Client: Which surface of the target does the binder cover?

Consultant: A largely helical face of a helix-turn-helix transcriptional regulator from Hyphomicrobiales, where hydrophobic patches lie among polar side chains and loops. All structures and binding effects here are computed, not measured.

Client: These are the starting sequences.

Target: MKKSPNDIDIHVGSRIRMRRVMLGLSQEKLGDGLGITFQQVQKYEKGTNRVGASRLQHISELLDVHISYFFEGSPGSADDKPLAEPSLLSQFMNSKEGISLARAFCTIEDSRVRRRVLELVQSLGNSSGADTQKSSTETSASTTH

Starting minibinder: SKYSAGFLRYLDRLLGVLIAEAYEAVKEAKELAADPAIMGSPEGRKAYQETVDEIKELKTEIRETLKILADAYGIPEENLKTFIKFLFNVIDQ

Mutations are always in the binder, and each variant is compared with the template, the best design so far. After Phe7Arg and Phe83Glu, does the binder bind the target more or less avidly?

Consultant: Far less avidly, the prediction suggests. Phe7 in helix 1 rests against target Leu56, Ile67 and Phe71, and Phe83 in helix 4 against target Leu89, Phe92 and Met93. The variant has no reliable placement, probably because charges suit these greasy patches poorly.

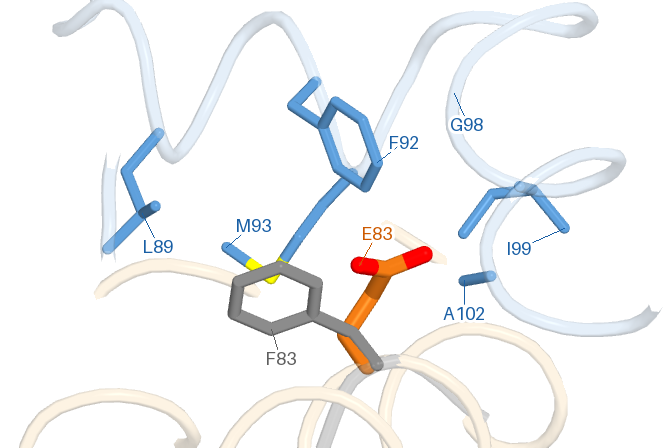
Phe83Glu, overlaid on the earlier pose, near target Leu89, Phe92 and Met93, with the old side chain gray, the new orange and the target blue. Throughout, dashed lines are the polar contacts of just the one model drawn; the text follows the consensus of the predictions, so the two can differ.

Client: Asp12Glu would impair recognition of the target. True?

Consultant: Not true; predicted recognition stays steady. Either acid at this helix 1 position hydrogen-bonds to target Ser87, so the extra length seems tolerated. The template stays.

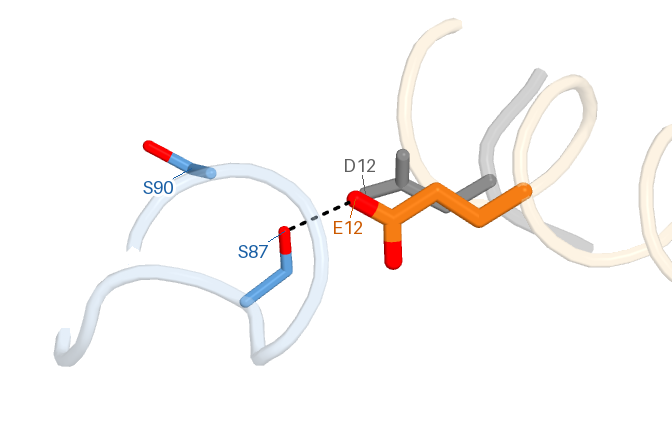
Asp12Glu beside target Ser87 and Ser90.

Client: Does Arg13Asp retain, exceed or fall short of the template's binding?

Consultant: It is predicted to retain it. Arg13 in helix 1 leans on target Asn6, while aspartate finds no lasting partner. That contact appears dispensable, though the template is unchanged.

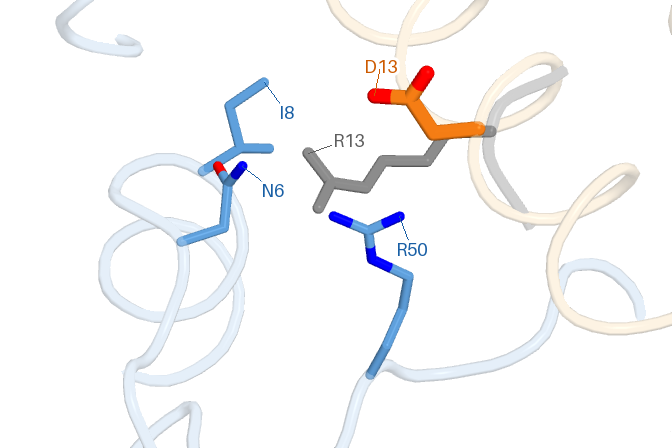
Arg13Asp near target Asn6, Ile8 and Arg50.

Client: With Phe86Leu and Gln93Asn, is binding more or less avid?

Consultant: Less avid, by prediction. Phe86 in helix 4 nestles against target Phe92, Ala102 and Phe105, while terminal Gln93 only grazes the target. The variant's placement is uncertain. Leucine may underfill the aromatic patch, but this pair cannot separate the causes.

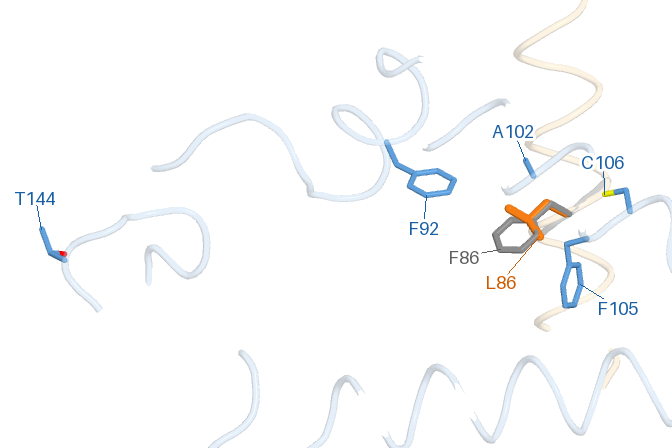
Phe86Leu among target Phe92, Ala102 and Phe105.

Client: Would Arg9Gly, Ile75Leu and Leu87Ala impair recognition?

Consultant: No, modelled recognition holds steady. Glycine in helix 1 gives up Arg9's hydrogen bonds to the backbone of target Ala78 and Lys81. Loop residue 75 loosens against target Met93 and Asn94, and position 87 in helix 4 has no steady contact either way. The binder shifts and its Tyr73 hydrogen-bonds to target Ser90, perhaps compensating. None is kept.

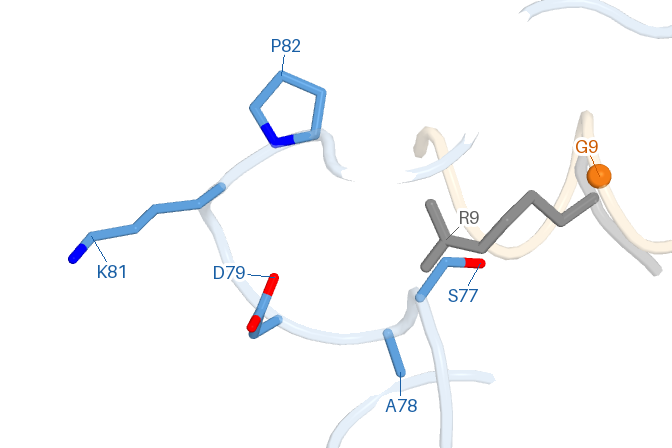
Arg9Gly beside target Ala78 and Lys81.

Client: How does Gly16Glu compare with the template's binding?

Consultant: It exceeds it in the prediction and becomes the template. Gly16 has no steady contact, and glutamate only brushes target Ser87, while binder Asp12 gains a hydrogen bond to target Ser90. Replacing flexible glycine may steady helix 1.

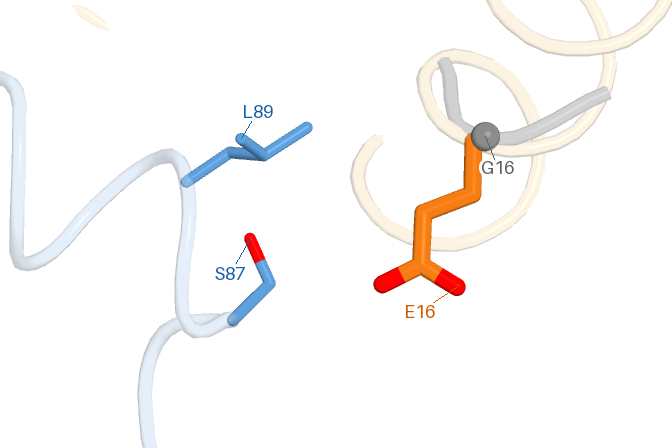
Gly16Glu near target Ser87 and Leu89.

Client: After Ala5Gly, Val17Leu and Leu80Trp, is binding more or less avid?

Consultant: Less avid, the model suggests. Gly5 newly skims target Leu83. Position 17, also in helix 1, still just reaches target Arg50, and position 80 in helix 4 just reaches target Met93. Binder Ser4 leaves target Ser68. Glycine might loosen the helix, but these contacts explain little.

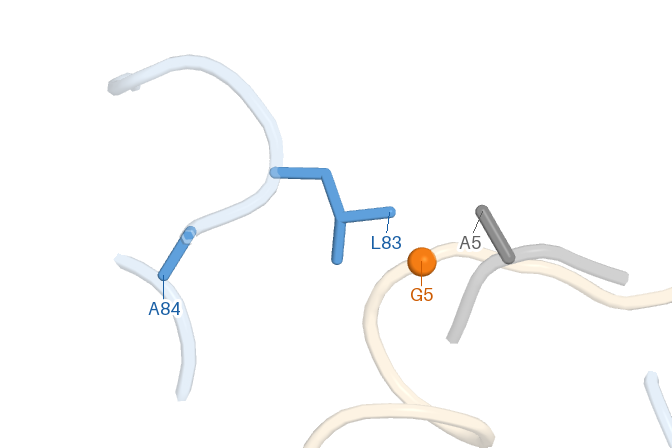
Ala5Gly beside target Leu83 and Ala84.

Client: Gly6Val with Glu24Met would impair recognition. True?

Consultant: True, predicted recognition suffers. Both lie in helix 1. Gly6 grazes target Phe71, whereas valine has no steady partner, nor does either residue at 24. Binder Ser4 again leaves target Ser68. A branched side chain may fit poorly at 6, though it isn't isolated.

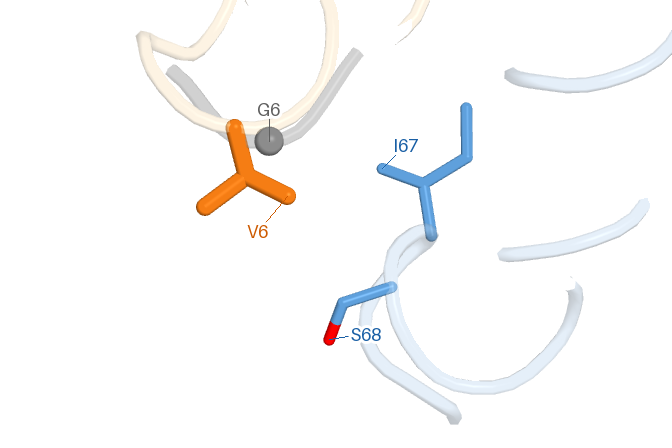
Gly6Val near target Ile67 and Ser68, with the old binder overlaid on the new pose.

Client: Do Lys2Gly, Glu54Lys and Glu64Leu together retain, exceed or fall short of the template's binding?

Consultant: They are expected to fall short. Near the binder's start, position 2 loses its light touch on target His66. In helix 3, Leu64 loses a similar touch on target Ser54, and Lys54 brings positive charge close to target Lys3. Binder Glu61 also loses its salt bridge to target Arg50. Repulsion may contribute, but blame cannot be assigned.

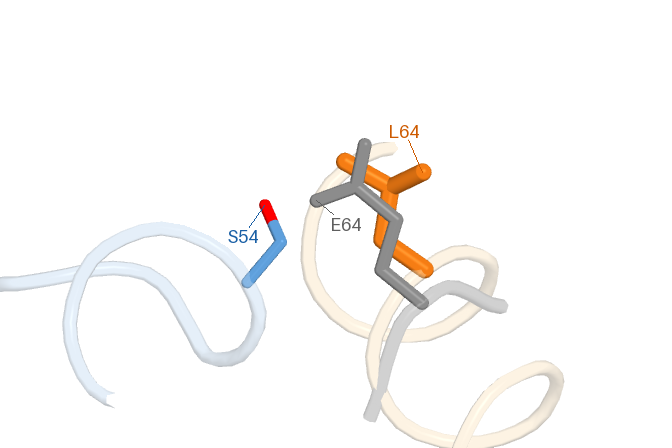
Glu64Leu beside target Ser54.

Client: With Gln93Asn alone, is binding more or less avid?

Consultant: Apparently neither; predicted binding is unchanged, so the template stays. The shorter terminal amide trades target Leu118 for Arg114 and keeps Arg115. This points to Phe86Leu as the trouble in the earlier pair, albeit on a different template.

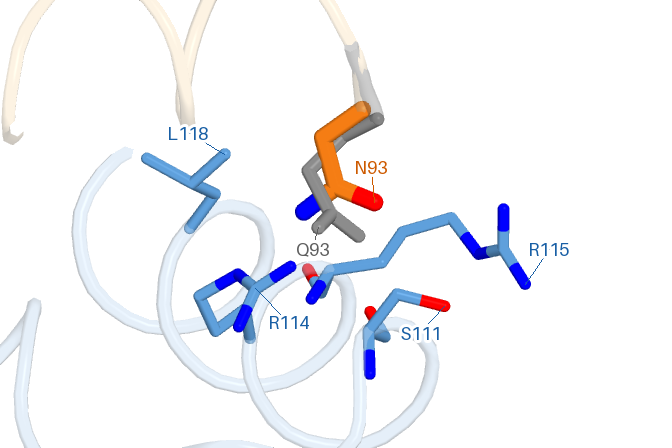
Gln93Asn near target Arg114, Arg115 and Leu118.

Client: Would Thr82Ile impair recognition?

Consultant: No, computed recognition stays level. Threonine in helix 4 lies against target Ala102 and Arg103, and the more hydrophobic isoleucine also reaches target Ile99. That extra contact doesn't earn it a place in the template.

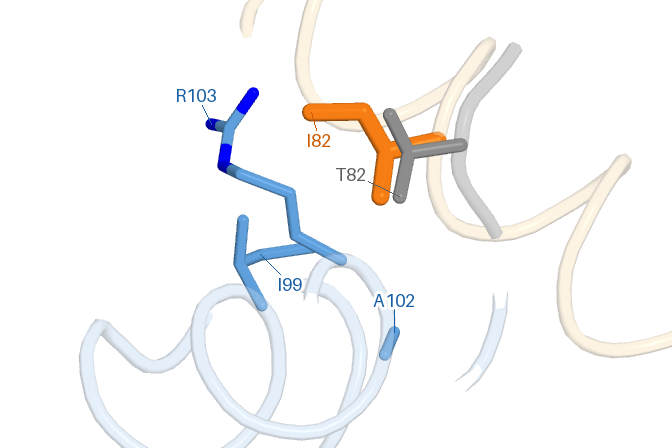
Thr82Ile against target Ile99, Ala102 and Arg103.

Client: Where do Leu11Ala and Glu64Asp leave binding relative to the template?

Consultant: Above it, by prediction, and both are carried forward. Ala11 in helix 1 retains only a faint touch of Leu11's contact with target Ala53, and Asp64 skims target Ser54 as glutamate does. Binder Phe7 now reaches target Ala53 and Gln57, and binder Ser1 forms a backbone hydrogen bond with target His66, though the Glu61 salt bridge goes. Smaller side chains may allow closer seating.

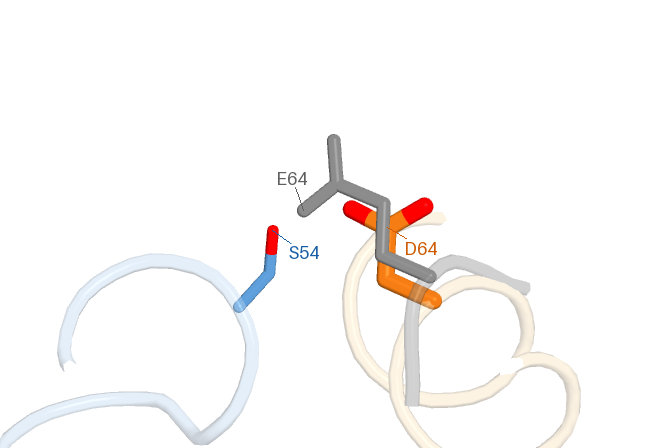
Glu64Asp beside target Ser54.

Client: After Val17Asn, Thr82Ile and Gln93Asn, is binding more or less avid?

Consultant: More avid, the prediction says, giving a new template. Asn17 grazes target Arg50 like valine, Ile82 keeps target Ala102 and Arg103, and Asn93 keeps target Arg115 while releasing Arg114 and Leu118. The contacts don't explain the gain. The latter two mutations were neutral alone on an earlier template, so polar Asn17 may help, or the combination may matter.

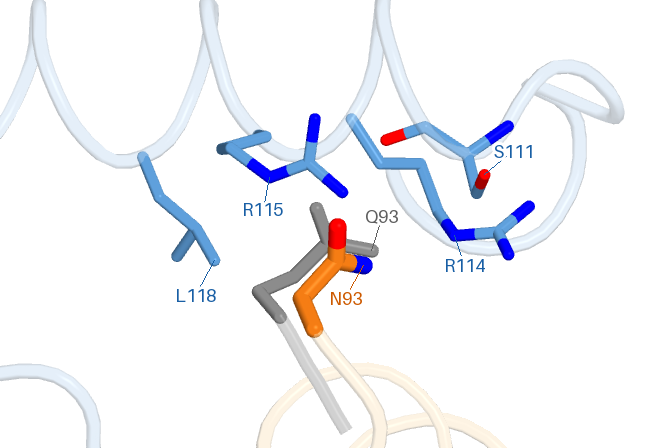
Gln93Asn near target Arg114, Arg115 and Leu118.

Client: Ala5Gly, Arg9Gln and Glu21Gln would impair recognition. True?

Consultant: True, and severely in the model. Along helix 1, Gly5 loses alanine's contact with target Leu83, Gln9 loses arginine's hydrogen bond to the backbone of target Gly76, and neutral Gln21 cannot keep the salt bridge to target Arg50. An earlier variant tolerated losing Arg9, so I suspect the other two more.

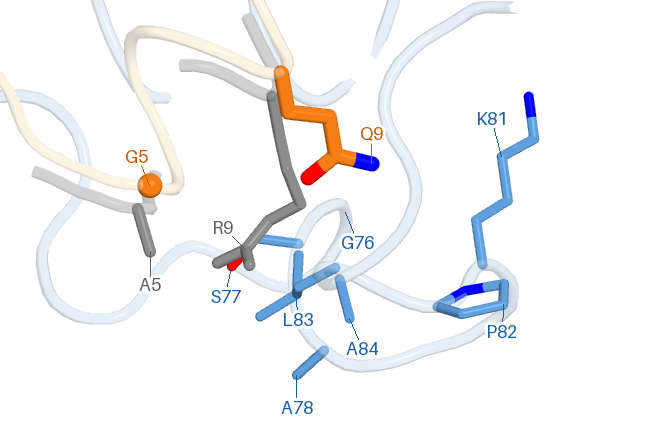
Arg9Gln and Ala5Gly near target Gly76, Pro82 and Leu83.

Client: Do Phe7Trp, Asn89Tyr and Asn93Trp retain, exceed or fall short of the template's binding?

Consultant: They fall far short in the prediction. Trp7 keeps phenylalanine's partners. Tyr89 in helix 4 adds target Phe105 and Cys106 to Arg114, and Trp93 spreads from target Arg115 onto Leu118, Glu119 and Gln122. However, binder Ser1 and Ser4 lose target His66 and Ser68. The larger rings may disturb the seating despite touching more.

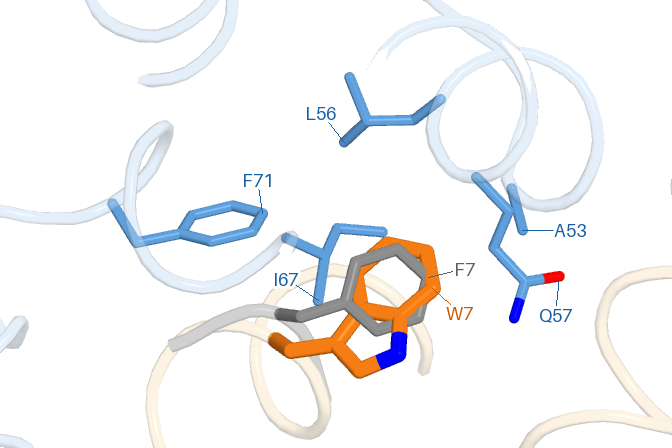
Phe7Trp among target Ala53, Leu56, Gln57, Ile67 and Phe71.

Client: With Gly6Ile, Leu15Met and Glu61His, is binding more or less avid?

Consultant: Much less avid, as modelled. Ile6 still grazes target Phe71, Met15 in helix 1 keeps target Leu89, and His61 in helix 3 settles more fully on target Gly52. Binder Ser1 and Ser4 lose their partners, and Phe7 leaves target Ala53. Branching at 6 is again a suspect, without proof.

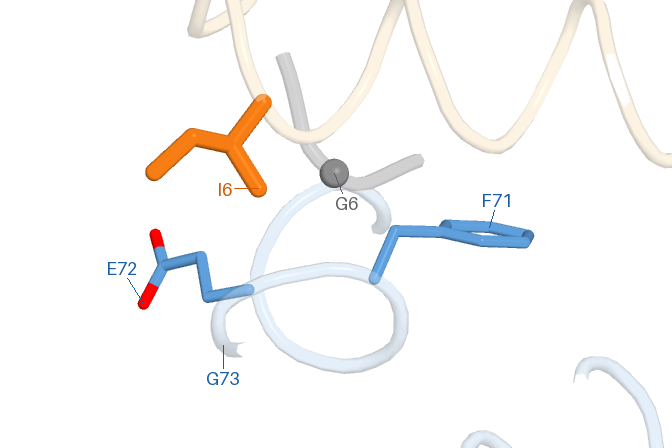
Gly6Ile near target Phe71, Glu72 and Gly73.

Client: Would Ile68Met impair recognition?

Consultant: Yes, predicted recognition drops sharply. Ile68 in helix 3 fits against target Ala53, Ser54 and Gln57, while methionine keeps only Ala53. Binder Ser1 and Ser4 detach too, and the return of Glu61's salt bridge doesn't rescue it. Isoleucine's compact, branched shape seems to matter beyond hydrophobicity.

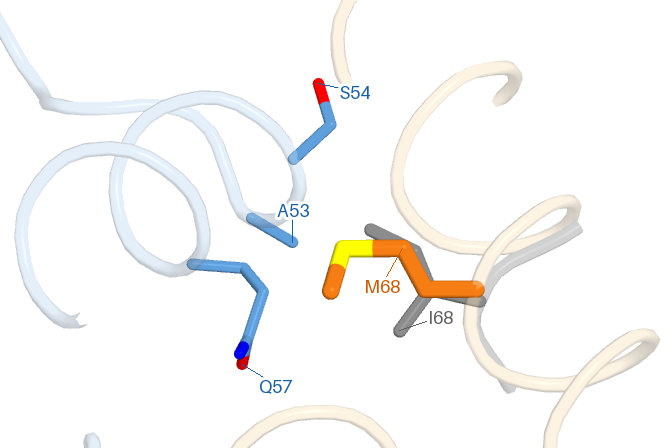
Ile68Met beside target Ala53, Ser54 and Gln57.

Client: How does Ile91Leu measure up to the template's binding?

Consultant: It is expected to retain it. Neither residue at this helix 4 position touches the target steadily, which plausibly explains the indifference. The template keeps isoleucine.

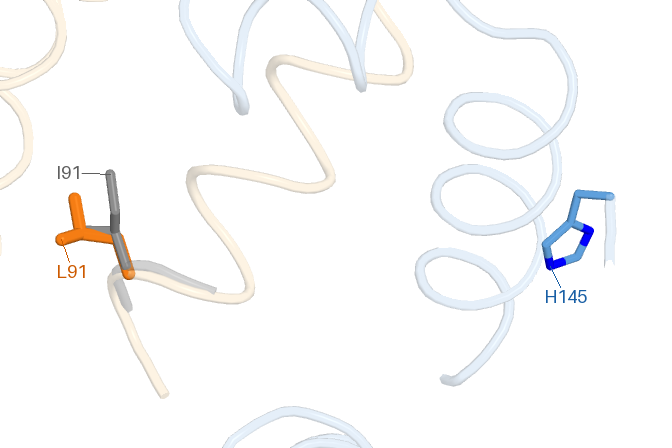
Ile91Leu with target His145.

Client: After Phe7Lys, Arg9Lys and Asn89Asp, is binding more or less avid?

Consultant: Far less avid, by prediction. Of Phe7's hydrophobic patch, lysine keeps only target Ile67. Lys9 loses the hydrogen bond to target Gly76, while Asp89 stays against target Arg114. Binder Ile68 also slips from target Ser54 and Gln57. Losing the ring at 7 is the likeliest cause, though it isn't isolated.

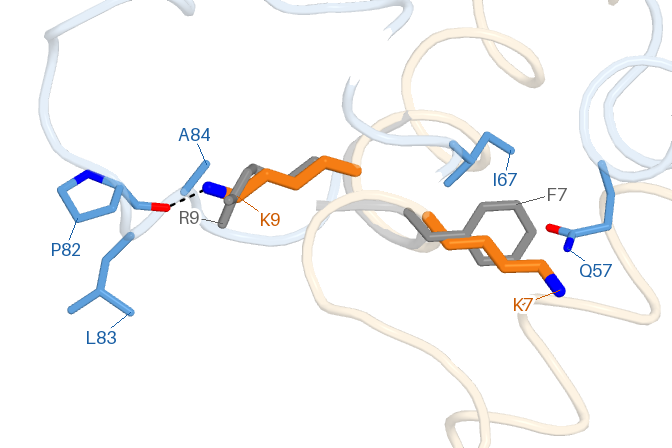
Phe7Lys and Arg9Lys near target Gln57, Ile67, Pro82 and Leu83, with the old binder overlaid on the new pose.

Client: Which design is best overall?

Consultant: The one carrying Leu11Ala, Gly16Glu, Val17Asn, Glu64Asp, Thr82Ile and Gln93Asn. Its predicted binding is far better than the start's, with a confidently modelled interface.

Final design: SKYSAGFLRYADRLLENLIAEAYEAVKEAKELAADPAIMGSPEGRKAYQETVDEIKELKTEIRDTLKILADAYGIPEENLKIFIKFLFNVIDN

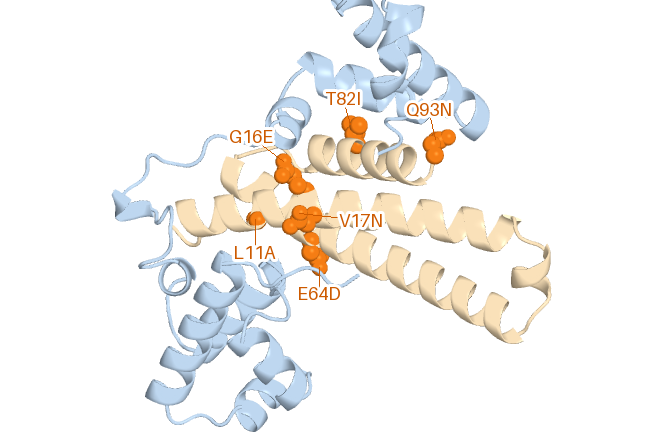
The final complex, with the target pale blue, the binder pale orange and side chains that differ from the start as orange spheres.

Client: So what does this target want from a binder?

Consultant: The predictions favor hydrophobic side chains of the right shape on two patches. On one, binder Phe7 covers target Leu56, Ile67 and Phe71, with branched Ile68 alongside on target Ala53, Ser54 and Gln57. On the other, binder Phe83 and Phe86 cover target Leu89, Phe92, Met93, Ala102 and Phe105. Ile68 has the cleanest evidence, since the phenylalanines change only in combinations.

Around these, they favor an acid at 21 facing target Arg50, glutamate over glycine at 16, small residues at 5, 6 and 11, and an intact grip by Ser1 and Ser4. Positions 12, 13, 82 and 91 tolerate the swaps tried. The predictions argue against charges on the hydrophobic patches, leucine at 86, methionine at 68, glycine at 5, and piling on large rings merely to add contact.